Q: The target is ribosomal-protein-serine acetyltransferase from Bacillales: MFTYPIDRDTSLELLQYKHAEALFYLTDTGRSYLGKWLPWVEYTKTIADTRAFIQSTLQDFAGQFGMTVVVLYRGAVAGVVAFHAFDWINMKTSIGYWLGEQYQGKGLITKAVKVLIDYAFGELRLNRIVIQAAEDNVKSWAIPERLGFTYEGTQRQNERIGNRWVDHRTYALLKEDWQPLTST

The starting design is a 64-residue minibinder: MTYKLRVLRNKFQELRFQIVWKGSADDPEHISLFNRAFEAFRKGDEKELEKLVKILEKKVEELR

Backbone model:
């Protein structure tokens, strides 16, 4: 009931405590790769930190604040895709994601984001979806471009990661421009 | 739910996300603030939630 099959190799599942070991392993073995863009990686030092994160995502889900899923590739946790915030006043949300380095190049995030877009507009009846990514993280913002999002601008020095300032590209998709992205 | 409570909920959600994003989700002080804010929201206690949002705003500023 908490698993959504996409195709023979790929499914989504609500992030739960049973994923803690696999998610921690993916984070721990990919620190250099993930930490370039994701400041929380540095502070995820033990599986207990991963469990604390999972607890926070389950509280968000229960409160309708967000929804965090794992991407399963042939049964293995490959990464995370999430609605980071639901704004029920303005009927909008944002999507964020990350993938383990060994799972790159398989279209997994694109597949997962298509499902979340259709869910946000079709089931949740939202109006606007935002994807924000670091300017230098071409792989990350290529996804909203590929999916037909509108580029809305670059926020200069919007985030500090370590000792560097990071510019963010902002992309949005509106319900009025949405065509269902997954096949029936 | 009143409009003010909905606005405070959105502010709480945003501040909580920023703290988690910076890797401070397991800080006992932040956990306590989060739990108190969730409880205030569940009870519809606008005064308590507004107080906690202001505290969380200061915590987010300290993380910058």
């Amino acid at each position: 009931m908490f698993t959504y099959p996409i195709d023979r190799d790929t499914s989504l599942e609500l992030l739960q405590y049973k994923h803690a070991e696999a998610l921690f392993y993916l984070t721990d073995t990919g620190r250099s790769y993930l930490g370039k863009w994701l400041p929380w990686v540095e502070y995820t030092k033990t599986i207990a930190d991963t469990r604390a994160f999972i607890q926070s995502t389950l509280q968000d889900f229960a409160g309708q604040f967000g929804m965090t899923v794992v991407v399963l590739y042939r049964g293995a946790v490959a990464g995370v895709v999430a609605f980071h915030a639901f704004d029920w006043i303005n009927m909008k949300t944002s999507i964020g994601y990350w993938l383990g380095e060994q799972y790159q190049g398989k279209g997994l995030i694109t597949k997962a984001v298509k499902v979340l877009i259709d869910y946000a507009f079709g089931e949740l009846r939202l109006n606007r979806i935002v994807i924000q990514a670091a300017e230098d993280n071409v792989k990350s913002w290529a996804i909203p471009e590929r999916l037909g999002f509108t580029y809305e601008g670059t926020q200069r020095q919007n985030e500090r990661i370590g000792n560097r300032w990071v510019d963010h590209r902002t992309y949005a998709l509106l319900k009025e421009d949405w065509q269902p992205l997954t096949s029936t | 739910m009143t409009y003010k409570l909905r606005v405070l909920r959105n502010k709480f959600q945003e501040l909580r996300f920023q703290i988690v994003w910076k890797g401070s989700a397991d800080d006992p002080e932040h956990i306590s603030l989060f739990n108190r804010a969730f409880e205030a929201f569940r009870k519809g206690d606008e005064k308590e939630l507004e107080k906690l949002v202001k505290i969380l705003e200061k915590k987010v500023e300290e993380l910058r």

What does the site look like?

A: Every structure and binding effect here is computed, not measured. The target offers hydrophobic side chains, including Trp40 and Phe53 in helices and Phe65 and Ile89 in loops, alongside the acidic Asp49, Asp60, Asp87 and Glu159. The binder meets them mainly with its first helix, which a loop joins to the second. Each variant is compared with the reference, the best design so far, initially the starting sequence.

Q: What does W21R do in the binder's first helix?

A: Predicted affinity is much lower. Binder Trp21 lies against target Leu38, Pro39 and Trp40, and hydrogen-bonds to Glu159 and, backbone to backbone, to Trp40. The arginine variant cannot be placed reliably, so its contacts are unknown. A flexible, charged side chain probably replaces the broad indole ring poorly on this nonpolar patch.

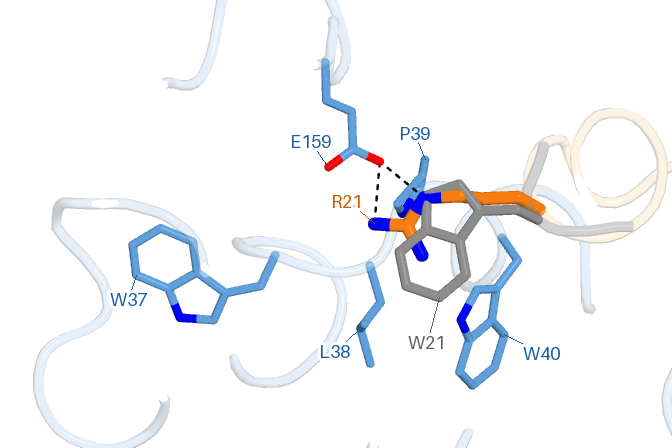
W21R is shown with the old side chain in gray, the new one in orange, and target Trp37, Leu38, Pro39, Trp40 and Glu159 in blue. Dashes in these pictures mark polar contacts in a single prediction; the text follows the consensus of the predictions, so the two can differ.

Q: And W21F/F38V, with a substitution in each helix?

A: This variant is predicted to bind much worse, with no dependable pose. Phenylalanine is smaller than binder Trp21 and lacks its ring hydrogen-bond donor, while valine shortens binder Phe38, which rests on target Gln59 and Phe65. Either loss, or both, could be responsible.

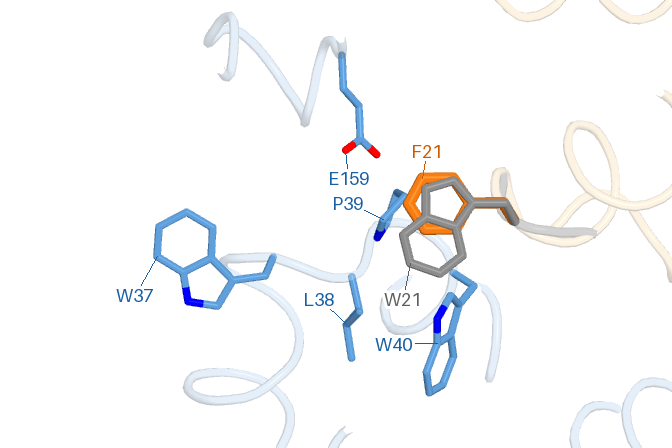
W21F appears near target Leu38, Pro39, Trp40 and Glu159, with the variant laid onto the reference pose.

Q: How does F12A fare?

A: It lowers predicted affinity. Binder Phe12, in the first helix, touches target Phe65. The variant's placement is uncertain, but alanine presumably leaves more of that aromatic ring uncovered.

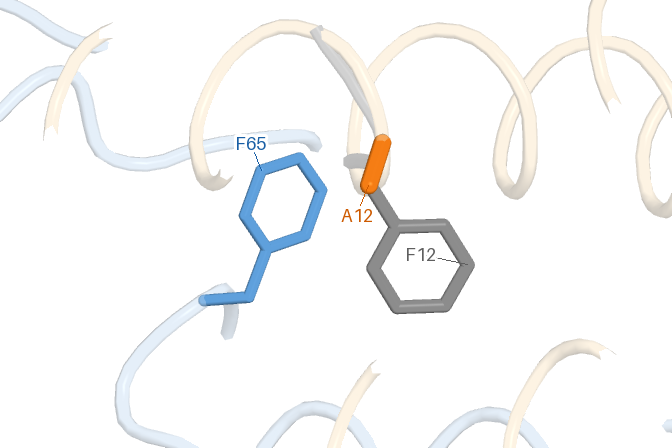
F12A is shown beside target Phe65.

Q: What about Q13Y/W21V, both in the first helix?

A: Predicted affinity is far lower. Binder Gln13 hydrogen-bonds to the backbone of target Phe65 and Phe86 and contacts Phe65 and Ala85. Tyrosine might crowd that loop, and valine can hardly span the patch under binder Trp21. No trustworthy pose emerges, and the effects cannot be separated.

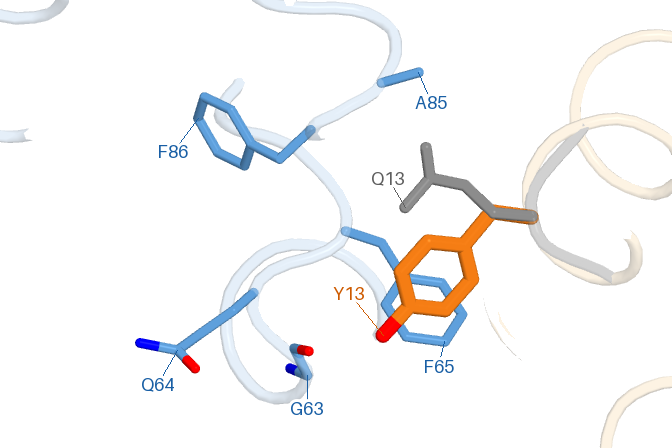
Q13Y is drawn near target Phe65, Ala85 and Phe86, with the variant superimposed on the reference pose.

Q: What happens with N10H?

A: The variant is predicted to bind worse. Binder Asn10, in the first helix, hydrogen-bonds to target Asp87. Histidine can donate a hydrogen bond too, but its bulkier ring may not suit the spacing; the modelled complex is too uncertain to tell.

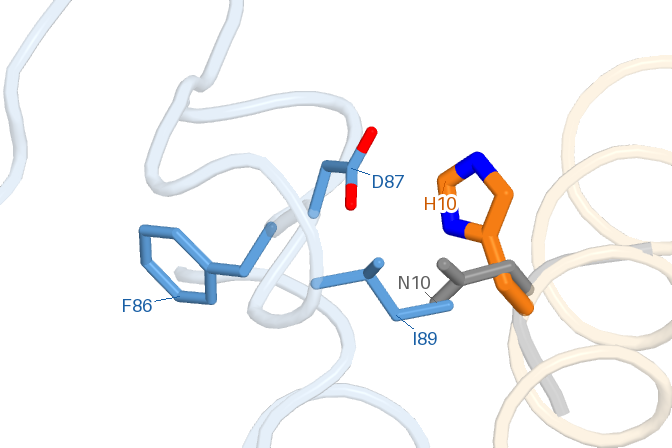
N10H is shown with target Phe86, Asp87 and Ile89.

Q: And K22Q, at the end of that helix?

A: Predicted affinity is lower. Binder Lys22 hydrogen-bonds to the backbone of target Arg160. Glutamine is shorter and uncharged, so reach or charge may matter, though without a reliable pose the cause stays open.

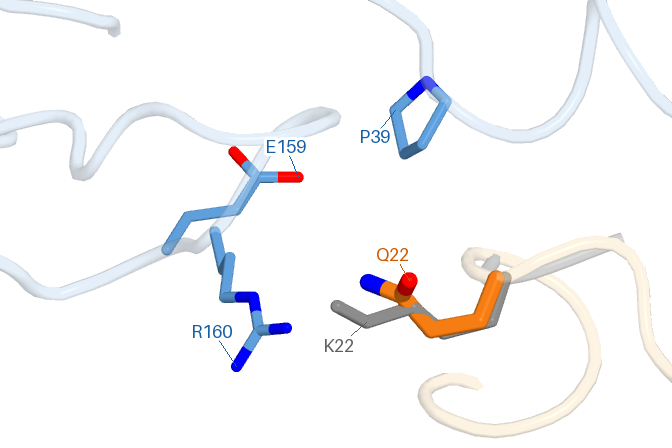
K22Q appears alongside target Pro39, Glu159 and Arg160.

Q: What does D26S do in the binder's loop?

A: Predicted affinity is much higher. Binder Asp26 holds a negative charge close to target Asp49, whereas Ser26 hydrogen-bonds to that residue. Neighboring binder Ala25 also settles against target Ala52 and Phe53. Replacing repulsion with a small, neutral donor probably lets the loop approach this target helix. The variant becomes the reference.

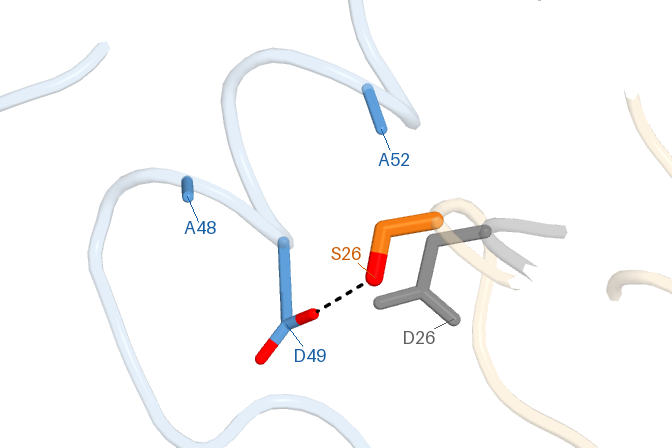
D26S is shown with target Ala48, Asp49 and Ala52.

Q: With Ser26 in place, how does R16Q fare?

A: It is predicted to bind much worse. From the first helix, binder Arg16 forms a salt bridge with target Asp60, hydrogen-bonds to Gln59 and the Ser56 backbone, and leans on Ser56. Glutamine hardly reaches any of them. Binder Phe38 gains contact with target Ala62, while binder Ala25 leaves target Phe53. Lost charge and reach are the likely cause.

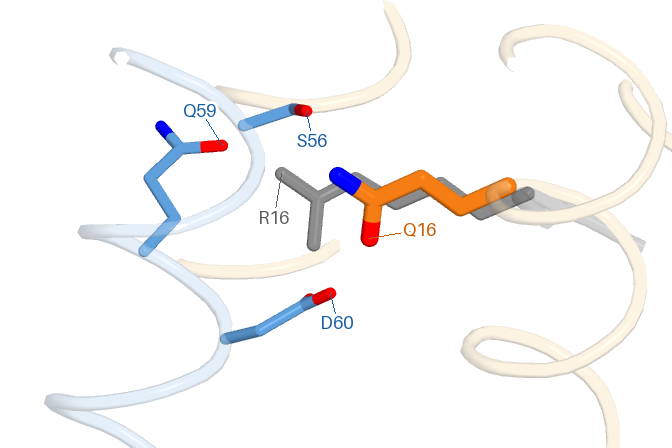
R16Q is drawn with target Ser56, Gln59 and Asp60.

Q: And R16H?

A: Here too, predicted affinity is much lower. Binder His16 hydrogen-bonds to target Asp60, but arginine's salt bridge and other contacts disappear. Binder Ala25 loses target Ala52 and Phe53, although binder Phe34 meets target Gln59. A hydrogen bond from a short, mostly neutral side chain seems insufficient here.

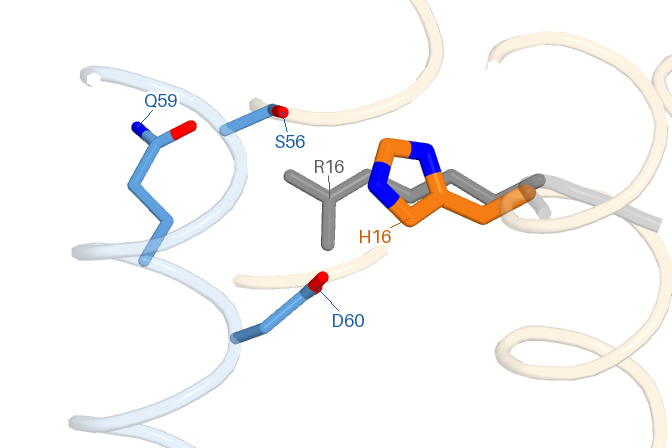
R16H appears beside target Ser56, Gln59 and Asp60.

Q: What about R16K?

A: This variant is predicted to bind better. Binder Lys16 keeps the salt bridge to target Asp60 and hydrogen-bonds to Ser56, suggesting that a long, positive side chain suits the position. The contacts do not explain its advantage over arginine: the bond to target Gln59 goes, as does that from binder Gln13 to the target Phe65 backbone. The reference now carries D26S/R16K.

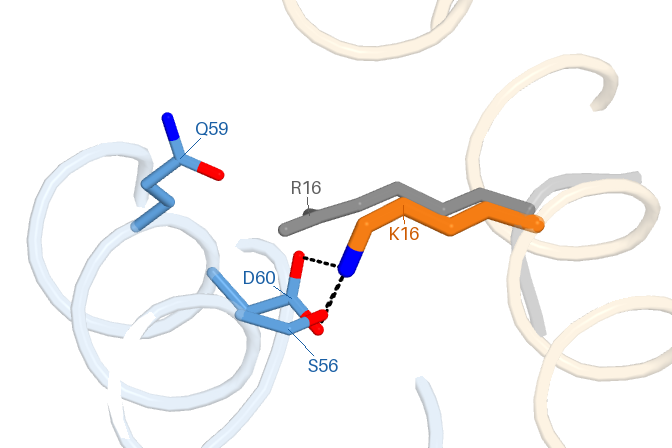
R16K is shown with target Ser56, Gln59 and Asp60.

Q: What comes of Q13A/F41A?

A: Predicted affinity is higher. Binder Ala13 retains glutamine's contact with target Phe65 but not Ala85, while trimming binder Phe41, in the second helix, nearly removes its contact with Phe65. Binder Lys16 now presses on target Ser56, and binder Phe38 on target Asp60. Meanwhile, binder Arg9 loses hydrogen bonds to the target backbone at Gln64 and Phe86, and binder Ala25 leaves target Ala52. Less bulk around target Phe65 may let the helices seat differently, but neither substitution can be credited alone. Both join the reference.

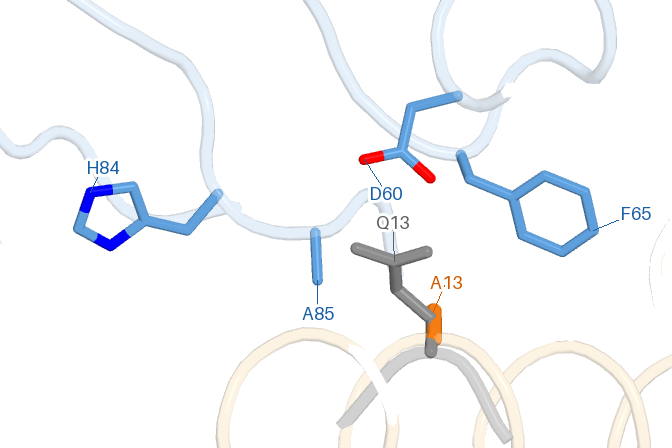
Q13A is drawn among target Asp60, Phe65, His84 and Ala85.

Q: What does N35T do in the second helix?

A: Predicted affinity is about the same. Binder Asn35 hydrogen-bonds to target Gln59, which threonine only grazes. That bond appears to add little, perhaps because water can satisfy the same groups. The reference keeps Asn35.

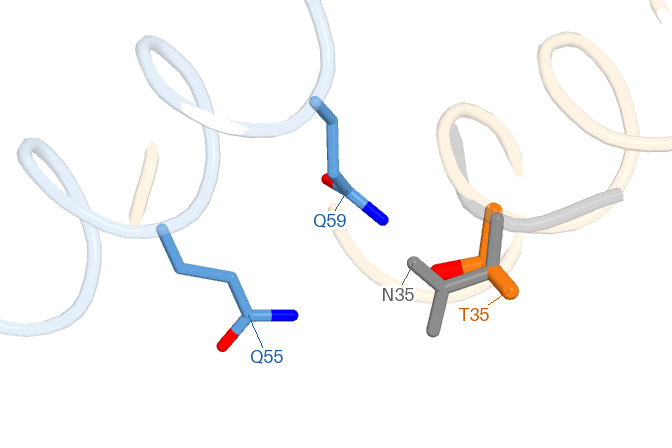
N35T appears near target Gln55 and Gln59.

Q: And F38Y, in the same helix?

A: It is predicted to bind about as well as the reference. Binder Tyr38 preserves the ring's contacts with target Gln59, Asp60 and Phe65, adding hydrogen bonds to Asp60 and the Ser56 backbone. Binder Ala25 regains target Ala52 and Phe53, but packing is lost between binder Lys16 and target Ser56, and between binder Ser26 and target Asp49. The new bonds may merely repay the cost of stripping water from the hydroxyl. Phe38 stays.

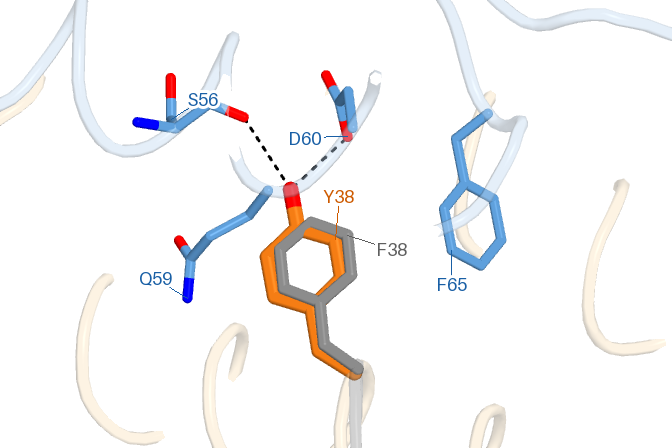
F38Y is shown with target Ser56, Gln59, Asp60 and Phe65.

Q: How does F17H, in the first helix, compare?

A: There is little change in predicted affinity. Like binder Phe17, histidine rests on target His84, and it adds a hydrogen bond there. Binder Ala25 picks up target Ala52 and Phe53, while binder Lys16 stops packing against target Ser56. Either ring seems adequate, and the reference keeps Phe17.

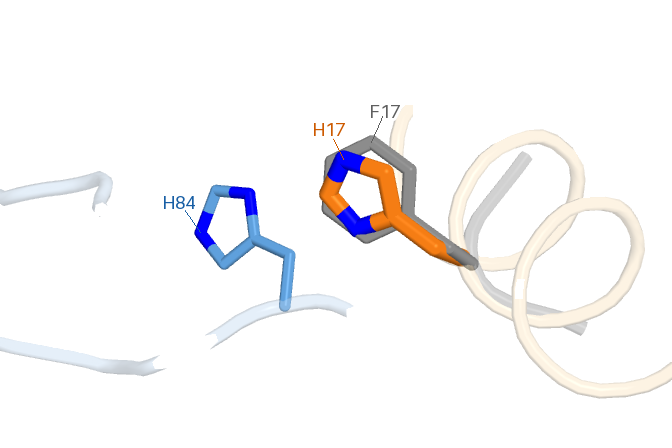
F17H is drawn beside target His84.

Q: What about G23T/H30Y?

A: Predicted affinity is essentially unchanged. In the binder's loop, Gly23 brushes target Trp40 and Tyr43, and threonine only brushes Tyr43. Binder position 30, in the second helix, makes no lasting target contact with either side chain. Binder Ser24 gains a hydrogen bond to target Asp49, and binder Ala25 meets target Ala52 and Phe53. However, binder Lys16 loses its packing with target Ser56, and binder Lys22 its bond to target Arg160. These shifts may cancel, and neither substitution is kept.

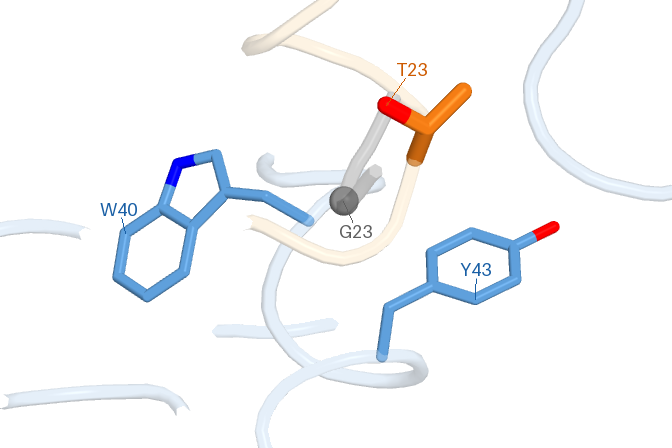
G23T appears with target Trp40 and Tyr43.

Q: What does K16I do?

A: The variant is predicted to bind much worse. Binder Lys16's contacts with target Ser56 and Asp60 vanish, and the binder adopts a different pose, with Ile16 against target Phe61 and Ala62. Nonpolar isoleucine cannot form the salt bridge, which plausibly helps hold the helix in register. The reference keeps Lys16.

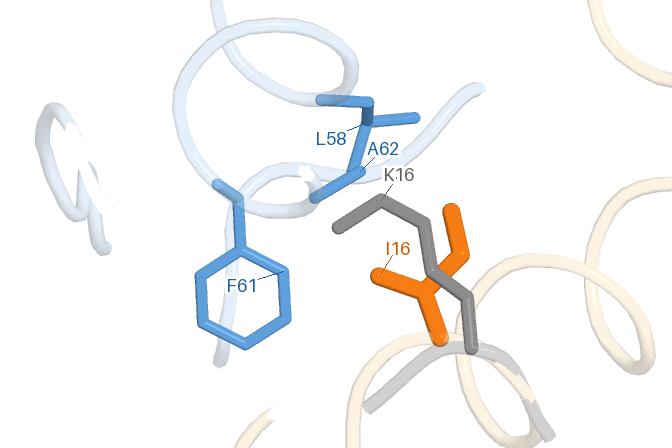
K16I is shown near target Leu58, Phe61 and Ala62, with the old binder laid onto the new pose.

Q: Which design ranks best overall?

A: The one carrying Q13A/R16K/D26S/F41A, which has a confidently modelled interface and much higher predicted affinity than the start. Its sequence is: MTYKLRVLRNKFAELKFQIVWKGSASDPEHISLFNRAFEAARKGDEKELEKLVKILEKKVEELR

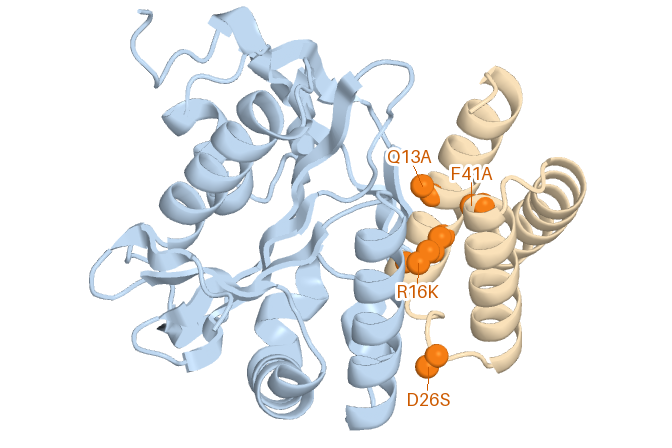
The whole final complex shows the target in pale blue, the binder in pale orange, and side chains that differ from the start as orange spheres.

Q: So what does this target want from a binder?

A: The predictions favor attention to its acidic residues. Target Asp60 calls for a long, positive side chain at binder position 16, with lysine ahead of arginine. Near target Asp49, they favor a small, neutral hydrogen-bond donor, serine, at binder position 26.

They also favor aromatic cover, from binder Trp21 over target Leu38, Pro39 and Trp40, and from binder Phe12 on target Phe65. Binder Asn10, facing target Asp87, is preferred to histidine, and binder Lys22, by target Arg160, to glutamine. Binder position 17 accepts phenylalanine or histidine, and 38 phenylalanine or tyrosine, with no clear predicted gain from the extra hydrogen bonds. Alanines at binder positions 13 and 41 are favored as a pair.

What the predictions discourage in the binder is a negative charge at 26, a shorter, uncharged side chain at 16, removing the ring at 12, and giving up tryptophan at 21.